# Substitutions in a nanobody designed against a ferredoxin-type protein

The target was a 2Fe-2S ferredoxin-type domain-containing protein from Myxococcota, possibly represented here by a single domain. Its site combined loops rich in proline and alanine with short, acidic helical stretches and a few basic side chains.

Target sequence: MPTVTFESADGSIKKTVDAPKGGSLADLCDDHEAPIPFSCRSASCATCHIEVLEGAEALLPPEDEELDVLEAIDAAPPRFRLACCAKMKAGAATVRVRAQNDY

Starting nanobody (VHH): QVQLQESGGGLVQPGGSLRLSCIASGRTDDIITMGWFRQVPGKERTFVSGIFWDDGSTYYVNSVKGRFTISRDRAKNTVYLQMNSLKPEDTAVYYCAAMLRGESDDYWGQGTQVTVSS

The predicted pose of the binder on its target:
Amino acid sequence: MPTVTFESADGSIKKTVDAPKGGSLADLCDDHEAPIPFSCRSASCATCHIEVLEGAEALLPPEDEELDVLEAIDAAPPRFRLACCAKMKAGAATVRVRAQNDY
Amino acid sequence: QVQLQESGGGLVQPGGSLRLSCIASGRTDDIITMGWFRQVPGKERTFVSGIFWDDGSTYYVNSVKGRFTISRDRAKNTVYLQMNSLKPEDTAVYYCAAMLRGESDDYWGQGTQVTVSS
Repeated sequence: MPTVTFESADGSIKKTVDAPKGGSLADLCDDHEAPIPFSCRSASCATCHIEVLEGAEALLPPEDEELDVLEAIDAAPPRFRLACCAKMKAGAATVRVRAQNDY
Repeated sequence: QVQLQESGGGLVQPGGSLRLSCIASGRTDDIITMGWFRQVPGKERTFVSGIFWDDGSTYYVNSVKGRFTISRDRAKNTVYLQMNSLKPEDTAVYYCAAMLRGESDDYWGQGTQVTVSS
């Protein structure tokens, strides 16, 4: 069963959800009230900046707009991603991510 | 537990090409991605390109798309960066990097100098 664990920036909150169809990390966060902050949701800010602790290969490669924002904040994929842009590959395994910002 | 060794750097004129190689040894079964970074003196190391080891999918910073091609040979534990249409702003030390399953720190090679100059 594919799962995603979302951790708050200080690690005090952890939310693990089932993601049998994969999908957008942003949608999973919304559906399950995960502790990842969002603002623009369109790769125009870095509020949803995350570190991928496990399963980086289970996410689709970052696309142009995500790469531009990551470059601007000096964060390198695939260890660092934007949750608003990150989508799971079909048949993905376990993913664990930690927010880099607080609300 | 992984050692990375780059090669292939050198001096080339604008518009020219170079091919970088990086051989991984040690705990290579745990590699999930390899990639290339570059560093200009006085600045931090910046991401260039990466490749996921199992499925071979690739990603590139926008400034090199269409000019650089990353590839891998899993049998040789080697990643390559084919750099075409080189520009002076591509001048940097290029580092090979590897991300291993279950580890919070990446592994780095020693770097290879690429100089694009008339």

All structures and outcomes were computed, and none was measured by experiment. Residues are numbered sequentially along each chain, without an antibody numbering scheme.

In the starting model, the binder's F47, F52, Y59 and M99 covered the target's P61, P62, P77 and P78 between them. Binder residues D55, K65, R101 and D106 formed salt bridges with target K89, D64, E57 and R79, respectively. Each variant was made from the current lead, the best design so far, and compared with it.

## Variant 1: T33→H and E103→Y

With T33→H in CDR1 and E103→Y in CDR3, the predicted verdict was improved binding. H33 lay against target P78 as threonine had, and Y103 kept the backbone hydrogen bond to target R79. Binder Y59 also reached target L67. Removing a negative charge near an acidic surface may have helped, but neither substitution was tested alone. This variant became the current lead.

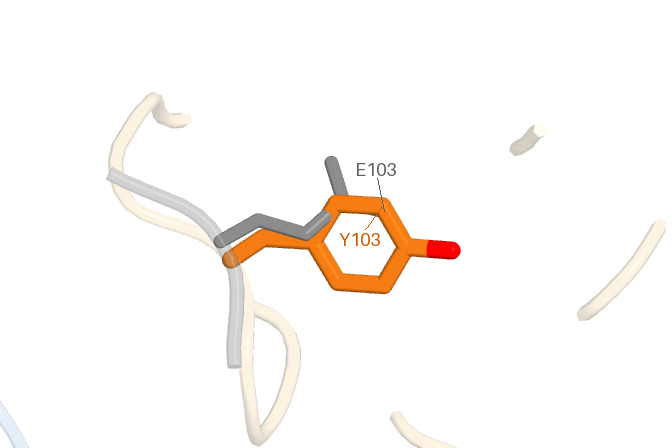
E103→Y, with the old side chain gray and the new one orange; target residues, blue in these close-ups, are too distant to be drawn here. These views use one predicted model apiece and draw its polar contacts as dashes; a bond that most other predictions lack is treated as absent in the text.

## Variant 2: F52→L

The F52→L variant's predicted affinity decreased sharply. In CDR2, F52 had packed against target E57, P61 and P78, whereas leucine only grazed target K89. Aromatic faces stack well on proline rings, and the smaller, branched leucine apparently could not fill the same space.

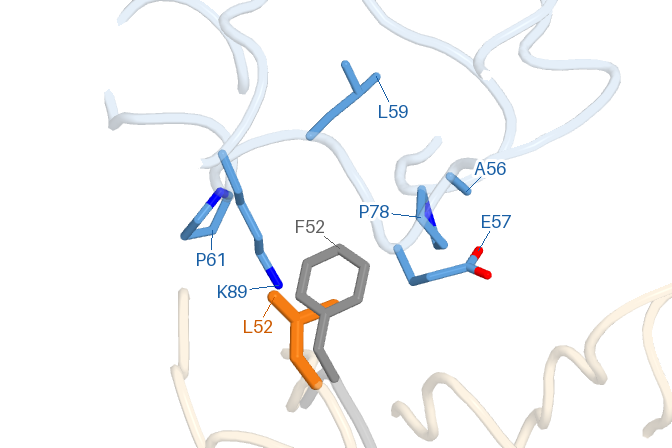
F52→L beside target A56, E57, L59, P61, P78 and K89.

## Variant 3: Y59→I and S104→Q

Following Y59→I in CDR2 and S104→Q in CDR3, the binder was predicted to bind much more weakly. Isoleucine retained tyrosine's contacts with target P62, L67 and P77 but lost P61. Glutamine lacked the backbone hydrogen bond that S104 had made to target R79. Either loss could have contributed.

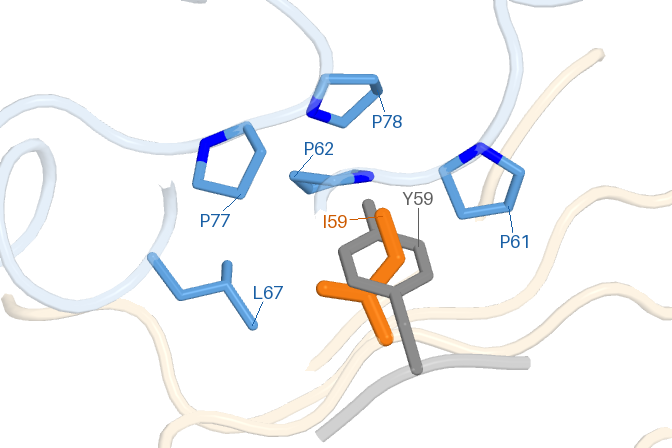
Y59→I beside target P61, P62, L67, P77 and P78.

## Variant 4: F52→L and D105→E

The pairing of F52→L with D105→E in CDR3 was computed to be unfavorable for binding. Leucine reached target P61 this time, but missed E57 and P78. E105, like the aspartate before it, only brushed target R79. The setback was smaller than with F52→L alone, although the missing ring again seemed the likely cause.

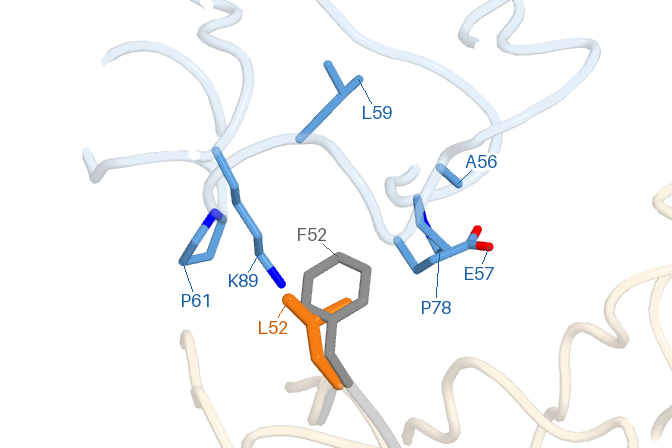
F52→L with target A56, E57, L59, P61, P78 and K89.

## Variant 5: D105→Y

In the prediction, D105→Y looked like a step backward. Tyrosine found no stable partner, and the neighboring binder residue D106 lost its salt bridge to target R79. Although D105 had scarcely touched that arginine, its charge or its influence on the loop may have supported the bridge.

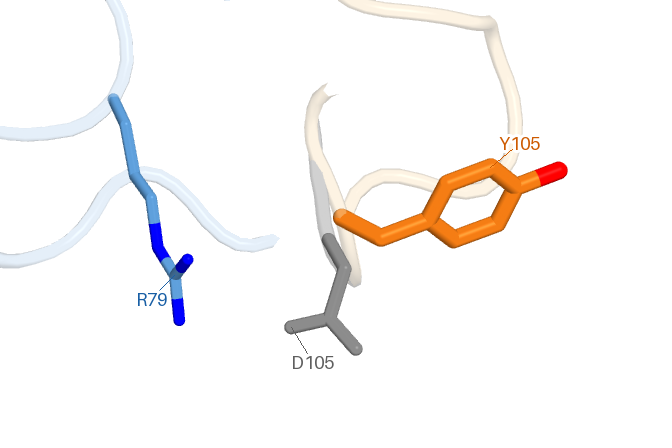
D105→Y near target R79.

## Variant 6: I32→V and D105→E

For I32→V in CDR1 together with D105→E, predicted affinity went up. Valine rested on target E57 as isoleucine had, and E105 remained at the fringe of target R79. These unchanged contacts did not explain the gain.

Both substitutions were carried into the current lead. In models of this lead, binder Y103 lay along target L53, E54, G55 and E57. It hydrogen-bonded to E57 and the G55 backbone while keeping its own backbone bond to R79.

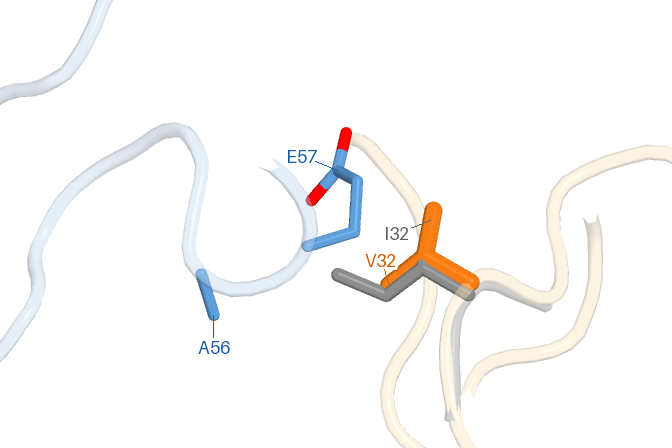
I32→V beside target A56 and E57.

## Variant 7: F52→L and Y103→W

The computed verdict on F52→L with Y103→W was much worse binding. The binder shifted on the target, and L52 touched target A56, E57 and P78 but not P61. The bulkier W103 abandoned tyrosine's contacts, instead lying on target P78 and R79 and hydrogen-bonding to the V52 backbone. Binder F47 and Y59 both lost target L67. Since F52→L had been costly alone, tryptophan's share was unclear.

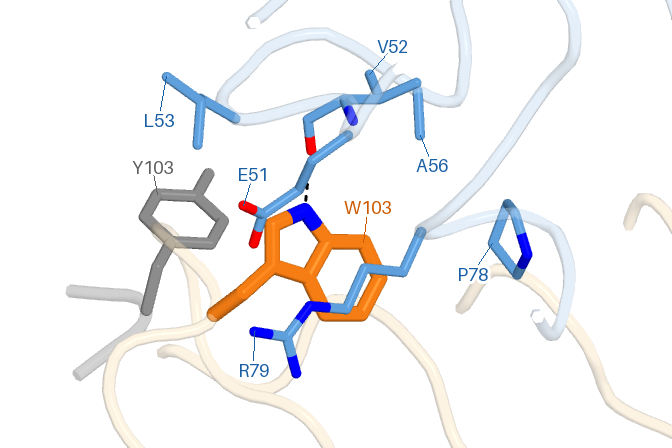
Y103→W, with the old binder laid onto the new pose, near target E51, V52, L53, A56, P78 and R79.

## Variant 8: H33→S and Y103→H

The modelled affinity of the variant carrying H33→S and Y103→H decreased. The small serine made only marginal contact with target P78, where histidine had packed. H103 kept the backbone bond to target R79 but none of tyrosine's contacts along L53 to E57. Both positions thus covered less of the target, which plausibly accounted for the decline.

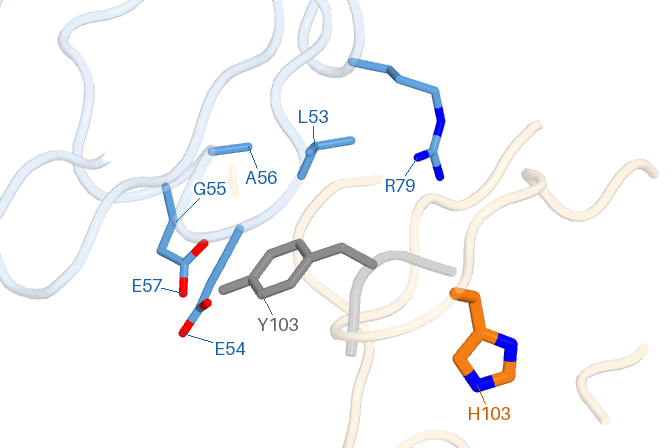
Y103→H beside target L53, E54, G55, A56, E57 and R79.

## Variant 9: S57→T and S104→G

After S57→T in CDR2 and S104→G, the binder was expected to bind more weakly. Threonine packed on target P61, which serine had only skimmed. G104 made a backbone hydrogen bond to target R79, which S104 hardly touched in this lead. Against these gains, binder Y59 lost target L67. The contacts gave no clear explanation, though glycine may have made CDR3 too flexible.

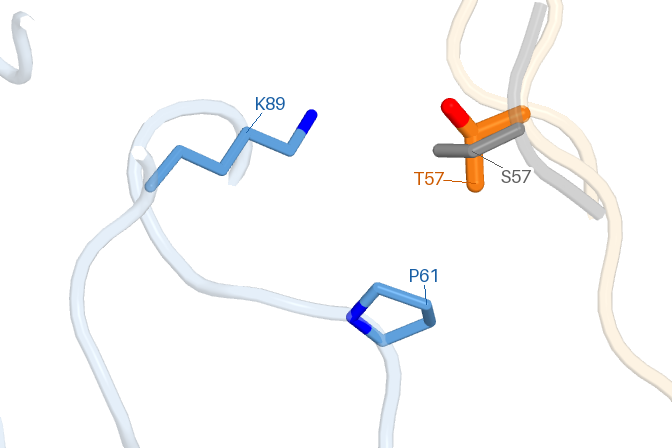
S57→T beside target P61 and K89.

## Variant 10: H33→F and Y103→Q

The combination of H33→F and Y103→Q was predicted to be strongly unfavorable. F33 still met target P78, but Q103 preserved only the backbone bond to target R79. Binder V32, F47 and F52 also lost target E57, L67 and P61, respectively. The larger ring at 33 might have disturbed its neighbors, but its effect could not be separated from the loss of tyrosine.

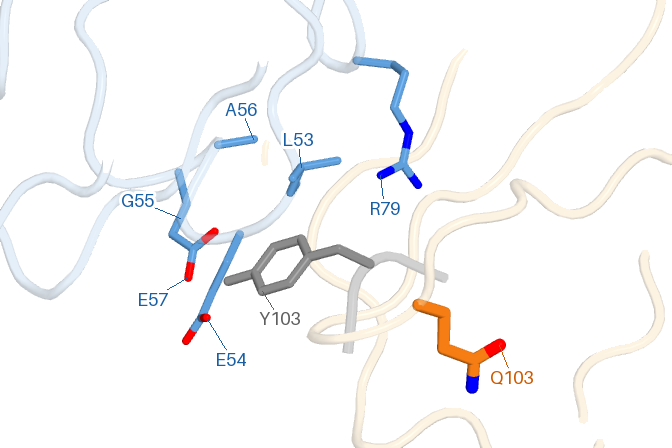
Y103→Q beside target L53, E54, G55, A56, E57 and R79.

## Variant 11: Y59→D and S104→G

Y59→D with S104→G looked, by computation, like a large step backward. No reliable binding pose emerged, so new contacts could not be assigned. Y59 had covered target P61, P62, L67 and P77, a nonpolar patch poorly suited to a short, charged aspartate. That mismatch was a plausible cause, although the glycine may have contributed.

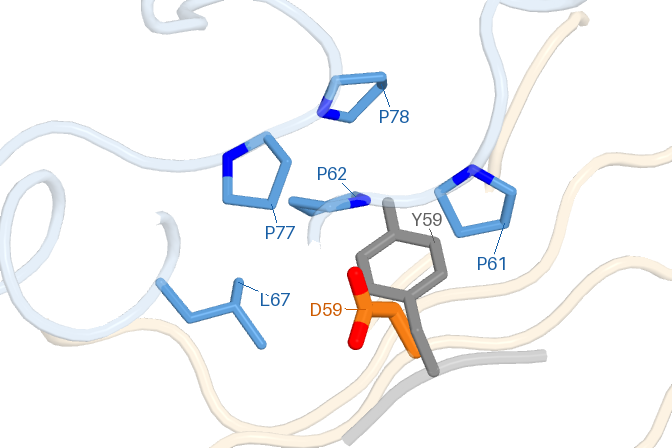
Y59→D with target P61, P62, L67, P77 and P78.

## Variant 12: F52→L and Y103→R

With F52→L and Y103→R, predicted affinity fell steeply. Leucine made only glancing contacts with target L59, P61 and K89. Arginine might have paired with target E54 or E57, yet position 103 kept only its backbone bond to R79. The binder's framework E44 also came close to target D74, bringing two negative charges together.

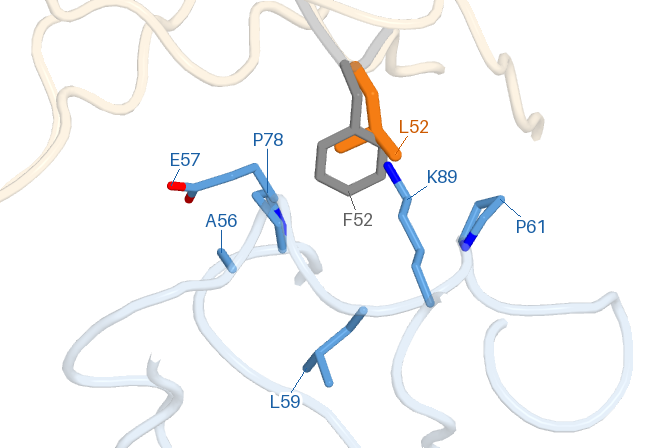
F52→L among target A56, E57, L59, P61, P78 and K89.

## Variant 13: F52→M and D106→E

For F52→M with D106→E in CDR3, the modelled verdict was far worse binding. Flexible methionine only skirted target A56, L59, P61 and K89, reproducing none of the ring's firm packing. E106 lost the salt bridge to target R79 and lay loosely near P77 and P78. Binder Y103 lost its bond to R79 as well. Keeping the charge at 106 was not enough to preserve the bridge in this variant.

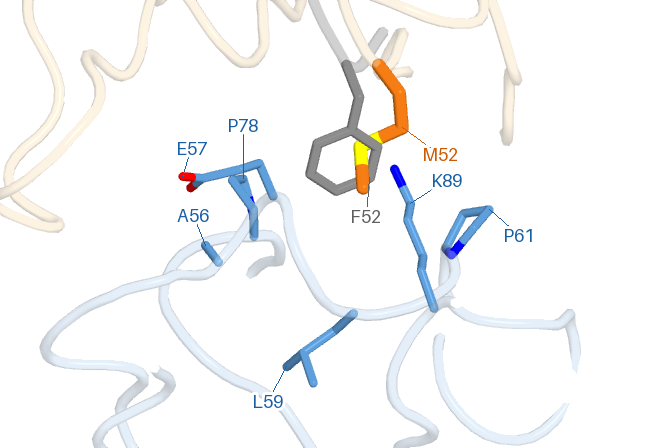
F52→M beside target A56, E57, L59, P61, P78 and K89.

## Variant 14: Y59→L and Y103→F

The variant with Y59→L and Y103→F had greatly decreased predicted affinity. Its pose was too uncertain for contacts to be read. Leucine removed the ring that had covered target P61, P62, L67 and P77, while phenylalanine removed the hydroxyl available for hydrogen bonding near target G55 and E57. Either change could have unsettled the complex.

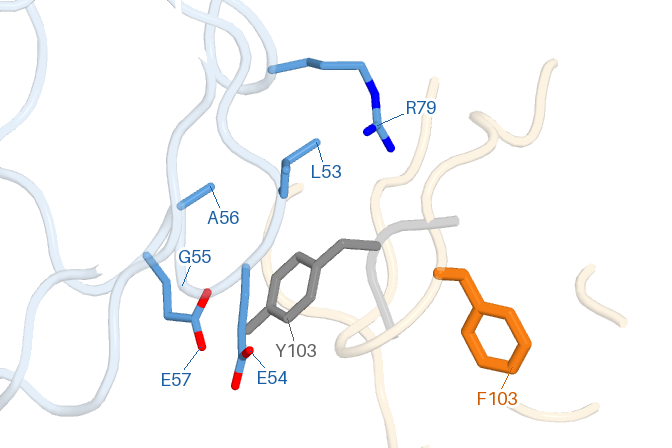
Y103→F, with the variant laid onto the earlier design's pose, near target L53, E54, G55, A56, E57 and R79.

## Variant 15: S57→T and Y103→N

Following S57→T and Y103→N, the binder was predicted to bind about as strongly as before. T57 again packed on target P61. Asparagine touched target E54, hydrogen-bonded to the G55 and A56 backbones, and kept the bond to R79. Binder F52 lost target P78, and Y59 lost L67. A small amide could apparently do part of tyrosine's job, although threonine may have offset a cost. The current lead was retained.

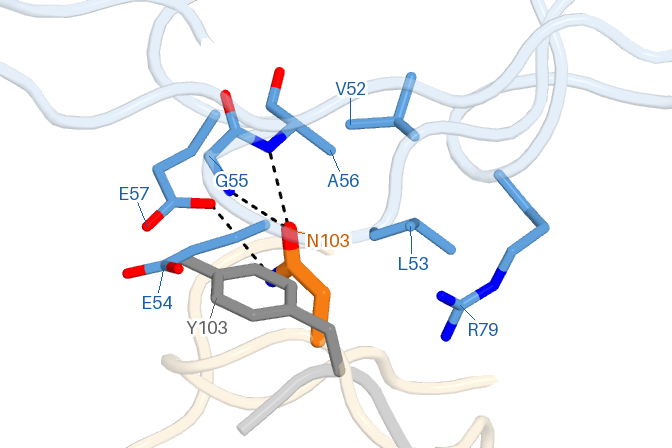
Y103→N beside target V52, L53, E54, G55, A56, E57 and R79.

## Variant 16: S57→I

S57→I was evaluated alone, and its predicted effect on binding was favorable. Serine had made only slight contact with target P61 and K89, whereas isoleucine packed against P61. Binder F52 lost target P78 and Y59 lost L67, as in variant 15. Isoleucine offers the proline more nonpolar surface than serine or threonine does, which probably outweighed those losses. This variant became the current lead.

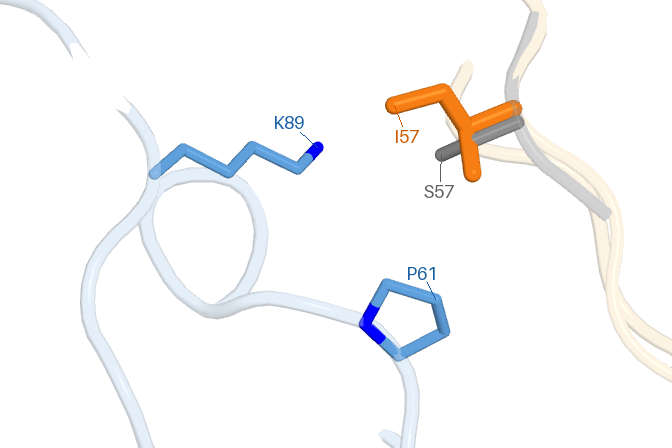
S57→I beside target P61 and K89.

## The final design

Variant 16 was the best design overall. It carried I32→V, T33→H, S57→I, E103→Y and D105→E, had a confidently modelled interface, and was predicted to bind far better than the starting nanobody.

Final sequence: QVQLQESGGGLVQPGGSLRLSCIASGRTDDIVHMGWFRQVPGKERTFVSGIFWDDGITYYVNSVKGRFTISRDRAKNTVYLQMNSLKPEDTAVYYCAAMLRGYSEDYWGQGTQVTVSS

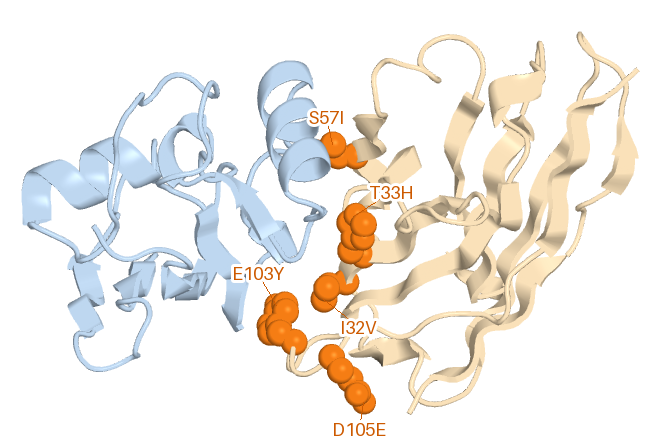
The final complex, with the target pale blue, the binder pale orange and the side chains that differ from the start shown as orange spheres.

## What the target wants from a binder

The predictions favored aromatic and other nonpolar side chains over the target's prolines. Binder F52, I57 and Y59 converged on target P61, with Y59 extending to P62 and P77. H33 and M99 covered target P78, while framework F37 and F47 met A76, L67 and P77. Single substitutions gave the clearest support to phenylalanine at 52 and isoleucine at 57. The preferences for V32, H33 and Y59 rested on paired changes.

Around this core, the models favored well-placed polar groups. Binder position 103 suited a neutral side chain able to hydrogen-bond to the target backbone near G55, preferably tyrosine and possibly asparagine. Binder D55, K65 and D106 supplied salt bridges to target K89, D64 and R79, and an acidic residue at 105 appeared to support the last of these.

The predictions argued against replacing the rings at binder positions 52 and 59 with aliphatic side chains, placing a charge on the proline patch, or putting tyrosine at 105. They also discouraged CDR3 changes that broke the link between binder D106 and target R79.